Student: What chemical problem does this site on the PTS EIIA type-2 domain-containing protein pose?

Tutor: It mixes greasy and charged chemistry. Several methionines and a tyrosine offer nonpolar surface, with a histidine, arginines and acidic residues close by. A binder has to cover the former without burying the latter unpartnered. All the structures and binding changes we discuss come from computation, not measurement.

Student: Here is the target: MRISELLHETTIKVGLDAKNKTTAIEELIDLLVEEHEISLADRGTVINTVLQREEMMSTGMEHGIAIPHGAVECVNDVVAALGISKGIDFESMDGEPAQIIVLLILPKDKYTAGVRTMAGITKLLTHDTLREKITNATDSMDVMAGIIEEEERQFLERN

And the starting design, a helical minibinder: SRREEVLRRIKEILRELRRERSSVPPEILIAFIFAAPAVEDGDNSEVVEAFRELLEVIDNAEPDSMAVRYLRRQVRPFIRQLQ

Computed backbone of the complex, before any changes:
Amino acid sequence: MRISELLHETTIKVGLDAKNKTTAIEELIDLLVEEHEISLADRGTVINTVLQREEMMSTGMEHGIAIPHGAVECVNDVVAALGISKGIDFESMDGEPAQIIVLLILPKDKYTAGVRTMAGITKLLTHDTLREKITNATDSMDVMAGIIEEEERQFLERN
Amino acid sequence: SRREEVLRRIKEILRELRRERSSVPPEILIAFIFAAPAVEDGDNSEVVEAFRELLEVIDNAEPDSMAVRYLRRQVRPFIRQLQ
């Protein structure tokens, strides 16, 4: 599954207000609540699930990427939100702050799809040019366009 | 339990990789990290399938570093332990 199929301009936020991982995760979940991907009644459960998962093993990667996630009962399909920050400490493997934060919420029965989805998103974001486009984007449409262009490039190169 | 032992082992591996600042391709690392919660929360068949997908990600990685080979050797037994 491509990340561009999971994101909308309304679930991408250029310039997170959050200053730490807890508030970043809450802010991204609130985008999903505002867009009705997660009900307001389920908000607290989803936040707690993602925070507990993040506390167990940090999702801060290299290159300023973090991918907080949680498996829950209250969604039927994978849903995602993306936020851009000047830098938030996600205890990343390379010690660098996270600038691109992708939140993934999954149904508990889709762990197999989750592994491939997470690997695919992360591999996409290893391209320096895409990360530069995302971190320098002025709005969510710029972010979406960059992601779609890179996904198309990678698809054409494999064929 | 077998699940608790696998989860403990996964946490040890990740701690070692972080301490040594190992060069694992990010797509492998996040897939490994993502598969770990399935051990805690999923049913056995979903957990086994998640680790089989993890092995596929590892086997298709372009760099075959010492850390990647280490992770491959650690993951393969988990499938057997959880079946």

What happens with L17A/P26K/V57L on the binder?

Tutor: L17 grazes target M93, P26 rests on target T126, and V57 meets target A119. Predicted affinity falls steeply. No reliable bound arrangement emerges, so contacts cannot tell us which change is responsible.

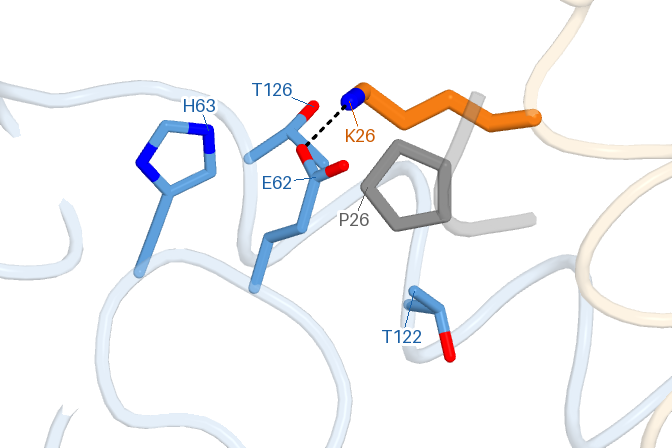
P26K is shown near target E62, H63, T122 and T126, with the old side chain gray, the new one orange and target residues blue, as in all close-ups. In every panel, a dashed line is a polar contact in that particular model; the text follows the consensus of the predictions, so the two can differ.

Student: How about P26Y/I33Q?

Tutor: Besides P26's contact with target T126, this involves I33, whose backbone hydrogen-bonds to target R53. The variant scores far below the start, again without a trustworthy pose. A bulky ring at 26 or a polar group at 33 could be the trouble.

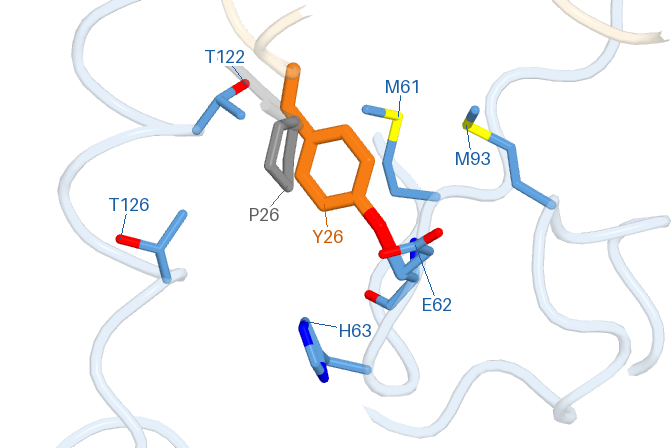
P26Y is shown with target M61, E62, H63, M93, T122 and T126.

Student: And I30A/E46Q?

Tutor: I30, in the second helix, lies against target M61, I67, M118 and T122, while E46, in the third, touches target D109. The pair is predicted to bind better and becomes the running best. A30 retains T122, Q46 brushes target T112, and binder I33 now reaches M61. The smaller residue may let the helix settle, or removing an acid beside D109 may ease repulsion.

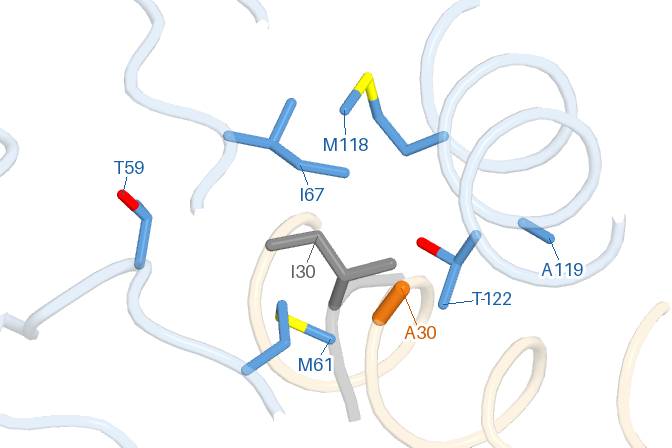
I30A is shown with target T59, M61, I67, M118, A119 and T122.

Student: What does A38V do on that background?

Tutor: A38 now only skims target Y111. Predicted affinity rises, so we keep the change. Valine sits properly against the tyrosine, and its extra methyl groups probably fill a gap beside the ring. Binder R21 also gains a salt bridge to target E62.

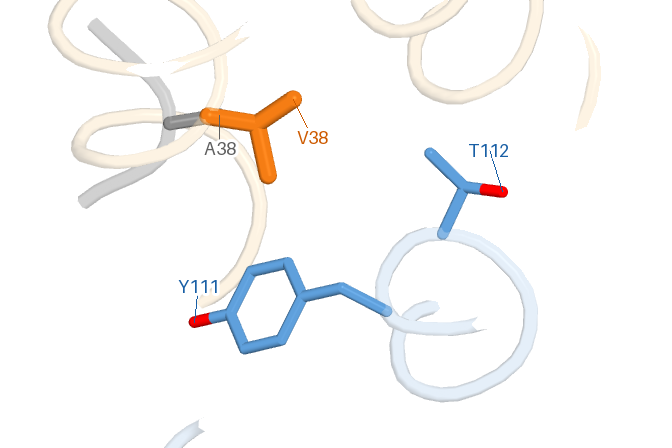
A38V is shown with target Y111 and T112.

Student: Suppose we add E27Q/F34L?

Tutor: E27 lies along target A119 and K123, and F34 nestles among target H69, L106, Y111, G114, V115 and M118. This variant scores far below the running best, and its placement is too uncertain to read. Losing the ring or the charge could matter, but they go together here.

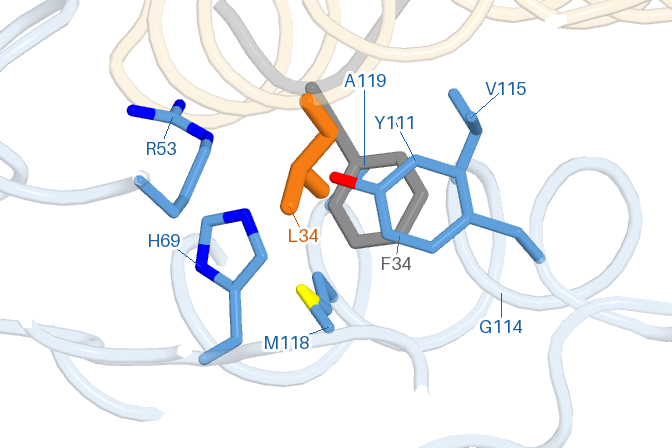
F34L is shown with target R53, H69, Y111, G114, V115, M118 and A119.

Student: What about E27W/F34N at those same positions?

Tutor: Starting from the same contacts, predicted affinity falls sharply. W27 touches target A119, T122 and K123, and N34 hydrogen-bonds to target H69 while meeting V115 and M118. Binder R21 loses its salt bridge. A new hydrogen bond evidently need not rescue a design, and both of these variants remove the acid beside K123.

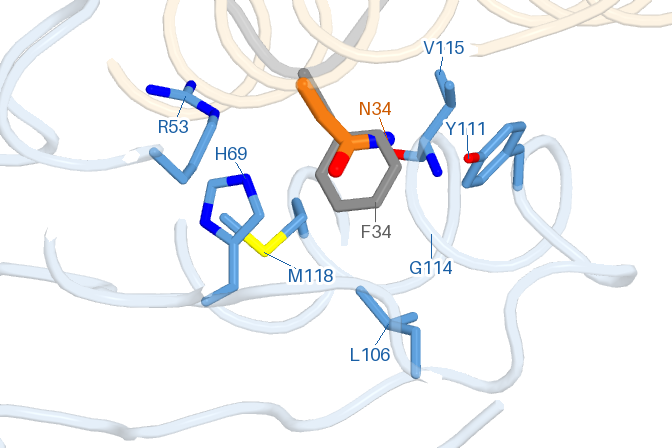
F34N is shown with target R53, H69, L106, Y111, G114, V115 and M118.

Student: How does P37S fare?

Tutor: P37, within the second helix, leans on target R53. The variant is predicted to bind much better and is the new running best. Serine hydrogen-bonds to target R53 and H69, and binder K11 bonds to the backbone of target M56, although R21's salt bridge goes. The hydroxyl probably suits this polar spot, and replacing proline also restores a backbone NH to the helix.

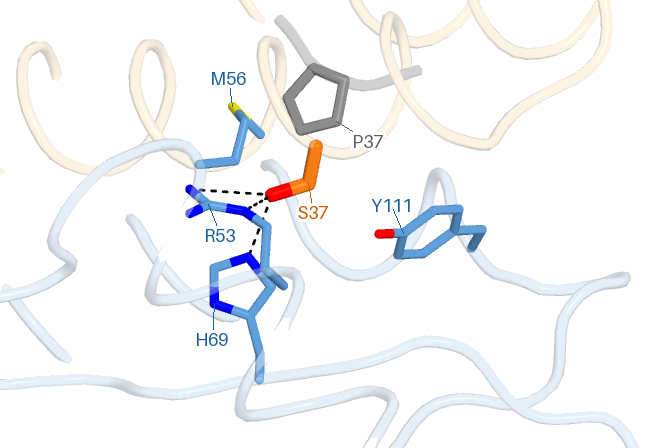
P37S is shown with target R53, M56, H69 and Y111.

Student: And A31G/F34A?

Tutor: A31 lightly touches target V115 and A119, and F34 still occupies its broad patch from target H69 to M118. The variant scores above the running best and replaces it. G31 stays near V115, A34 keeps just V115 and M118, and binder S37 and V38 gain target Y111 and T112, respectively. Smaller side chains may allow a closer approach. So the ring is dispensable here, which casts more suspicion on the earlier changes at 27.

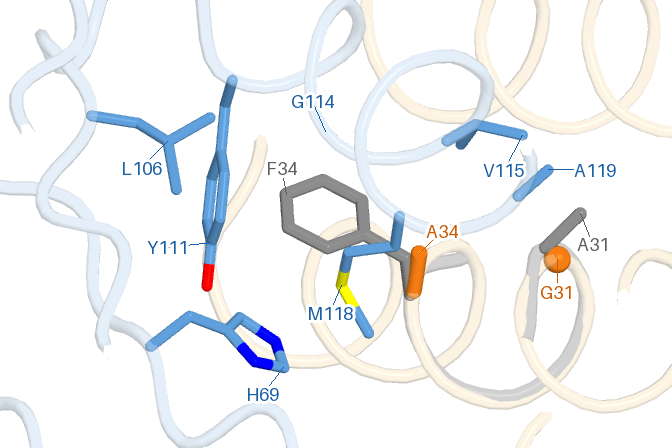
F34A and A31G are shown with target H69, L106, Y111, G114, V115, M118 and A119.

Student: What comes of A35G/V38T?

Tutor: A35 grazes target V115, and V38 presses against target Y111 and T112. Predicted affinity falls. T38 makes only faint contact with Y111, though binder D41 gains a hydrogen bond to it. Exchanging a methyl for a hydroxyl probably weakens the nonpolar fit, consistent with valine's advantage over alanine, but glycine may also loosen the helix.

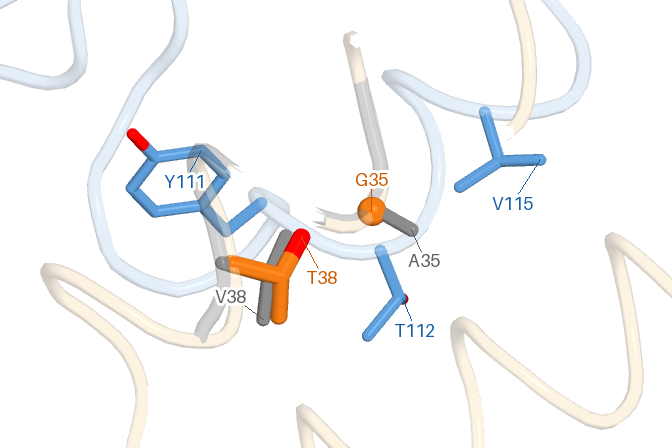
V38T and A35G are shown with target Y111, T112 and V115.

Student: What does P26V do by itself?

Tutor: P26 now rests on target T122 and T126. The variant scores level with the running best and is not kept. Valine holds both contacts and adds target E62, so proline itself seems unnecessary.

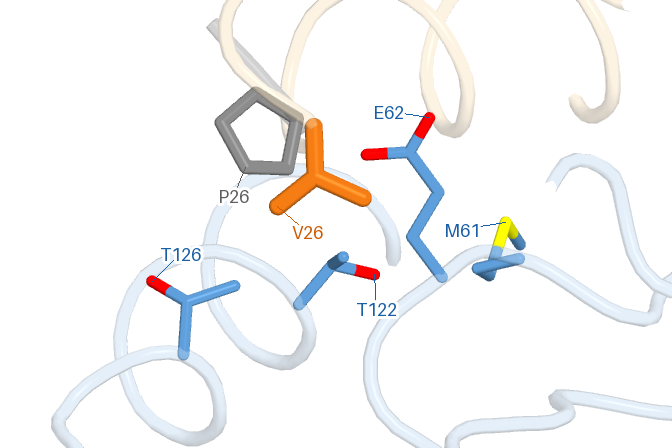
P26V is shown with target M61, E62, T122 and T126.

Student: And S23V?

Tutor: S23 is in a binder loop, with no lasting target contact. Predicted affinity is essentially unchanged. Valine finds no partner either, which probably explains the indifference, and we keep serine.

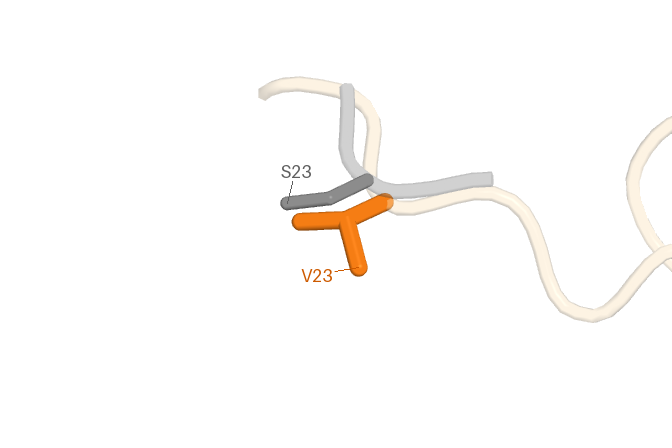
S23V is shown, with no target residue close enough to draw.

Student: How about P26L/D41N?

Tutor: P26 has its target threonines, and D41 just reaches target Y111. The pair is predicted to bind about equally well and is set aside. L26 trades target T126 for E62, and N41 sits more firmly on Y111, but binder S37 rests less on target R53. Gains and losses may cancel.

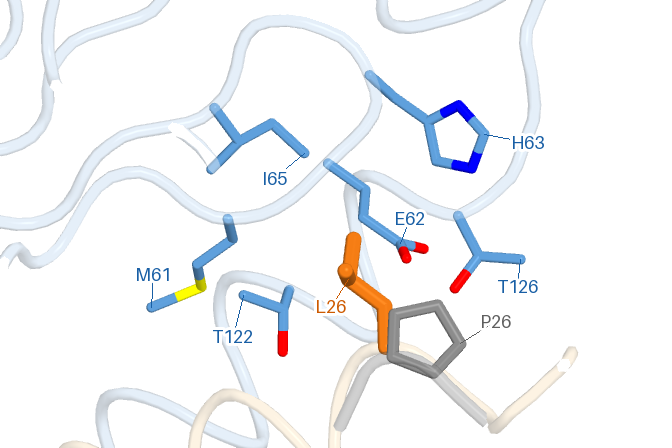
P26L is shown with target M61, E62, H63, I65, T122 and T126.

Student: What happens with L29I/A36L/E53D?

Tutor: L29 skims target E62 and M93, and A36 touches target M57. Binder E53 lies against target V115 and R116, forming a salt bridge with the arginine. Predicted affinity rises, and we carry all three forward. I29 settles on M93, L36 spans target M56 and M57, and D53 preserves the salt bridge, while binder R21 regains its bridge to E62. Fuller coverage of the flexible, greasy methionines is a plausible reason, though no single change can claim the credit.

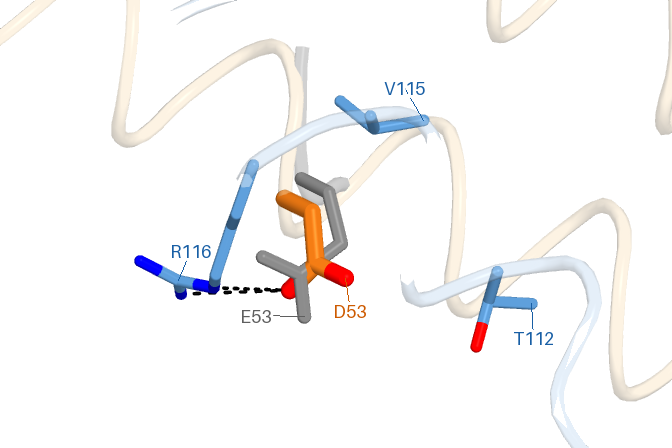
E53D is shown with target T112, V115 and R116.

Student: And L14I/E49Q?

Tutor: L14, in the first helix, meets target M57, and E49 hydrogen-bonds to target T112. The variant scores about the same, so the running best stands. I14 still meets M57, and Q49 touches T112 without the hydrogen bond, suggesting that bond contributes little.

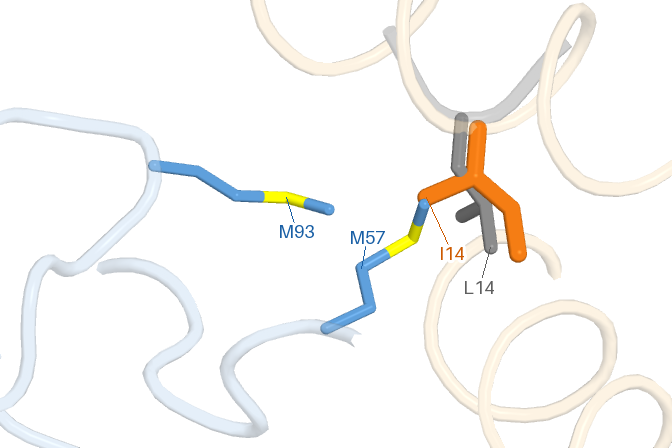
L14I is shown with target M57 and M93.

Student: What does R15E do?

Tutor: R15 has only a glancing contact with target M57. Predicted affinity holds steady, and the change is not adopted. Glutamate has no stable target contact, so the reversed charge probably faces solvent.

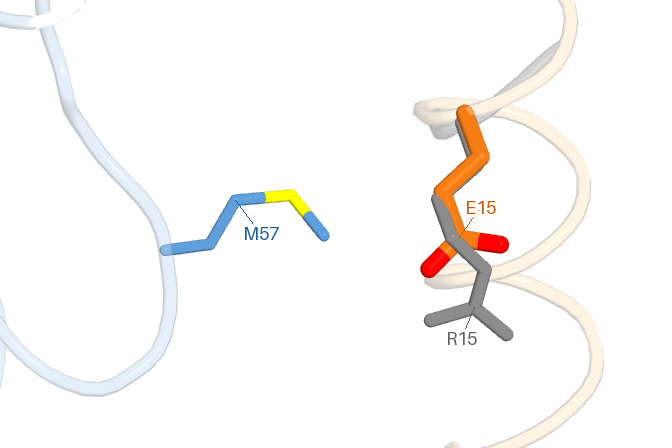
R15E is shown with target M57.

Student: How does I13R/E27H fare?

Tutor: I13 makes no persistent target contact, and E27 still lies along target A119 and K123. This variant is predicted to bind far worse. R13 stays off the target, while H27 touches A119, T122 and K123, and binder R21 again loses target E62. Removing the negative charge near K123 is a recurring suspect, but arginine at 13 might instead disturb the binder's own fold.

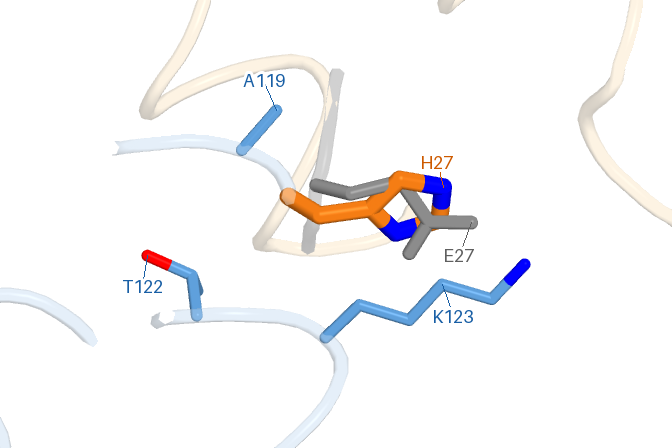
E27H is shown with target A119, T122 and K123.

Student: And E40N?

Tutor: E40 rests against target M56. Predicted affinity hardly moves, so glutamate stays. Asparagine makes the same contact, which apparently needs no charge.

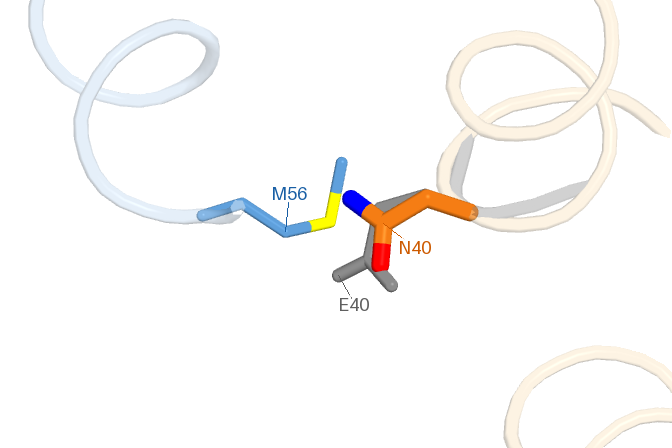
E40N is shown with target M56.

Student: Which design comes out best overall?

Tutor: The one carrying L29I/I30A/A31G/F34A/A36L/P37S/A38V/E46Q/E53D. It scores far above the start, and its interface is modelled with confidence.

Its sequence is: SRREEVLRRIKEILRELRRERSSVPPEIIAGFIAALSVVEDGDNSQVVEAFRDLLEVIDNAEPDSMAVRYLRRQVRPFIRQLQ

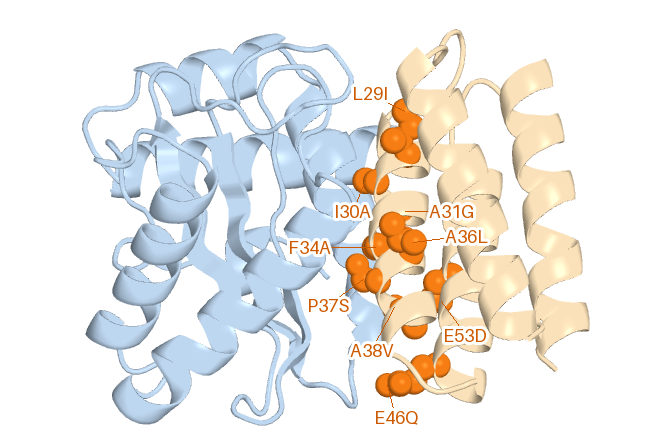
The final complex is shown with the target pale blue, the binder pale orange and side chains that differ from the start as orange spheres.

Student: So what does this target want from a binder?

Tutor: The predictions favor an interface carried mainly by the binder's second helix. The clearest preferences, each tested alone, are serine at 37, bonding to target R53 and H69, and valine at 38, against target Y111. Combined changes favor small residues at 30, 31 and 34, facing the target helix that bears V115, M118 and T122. They also favor aliphatic side chains at 29 and 36, which join I33 and L14 in covering the target's methionines.

Around that core, the best model pairs binder D53 and E56 with target R116, and binder R21 with target E62. Binder positions 15, 23 and 40 tolerate the changes tried, and 26 accepts valine or leucine.

The predictions argue against proline at 37 and for keeping E27, since every variant replacing it scores far lower, though always with a second change. With that same caveat, avoid lysine or tyrosine at 26, glutamine at 33, and glycine at 35 together with threonine at 38.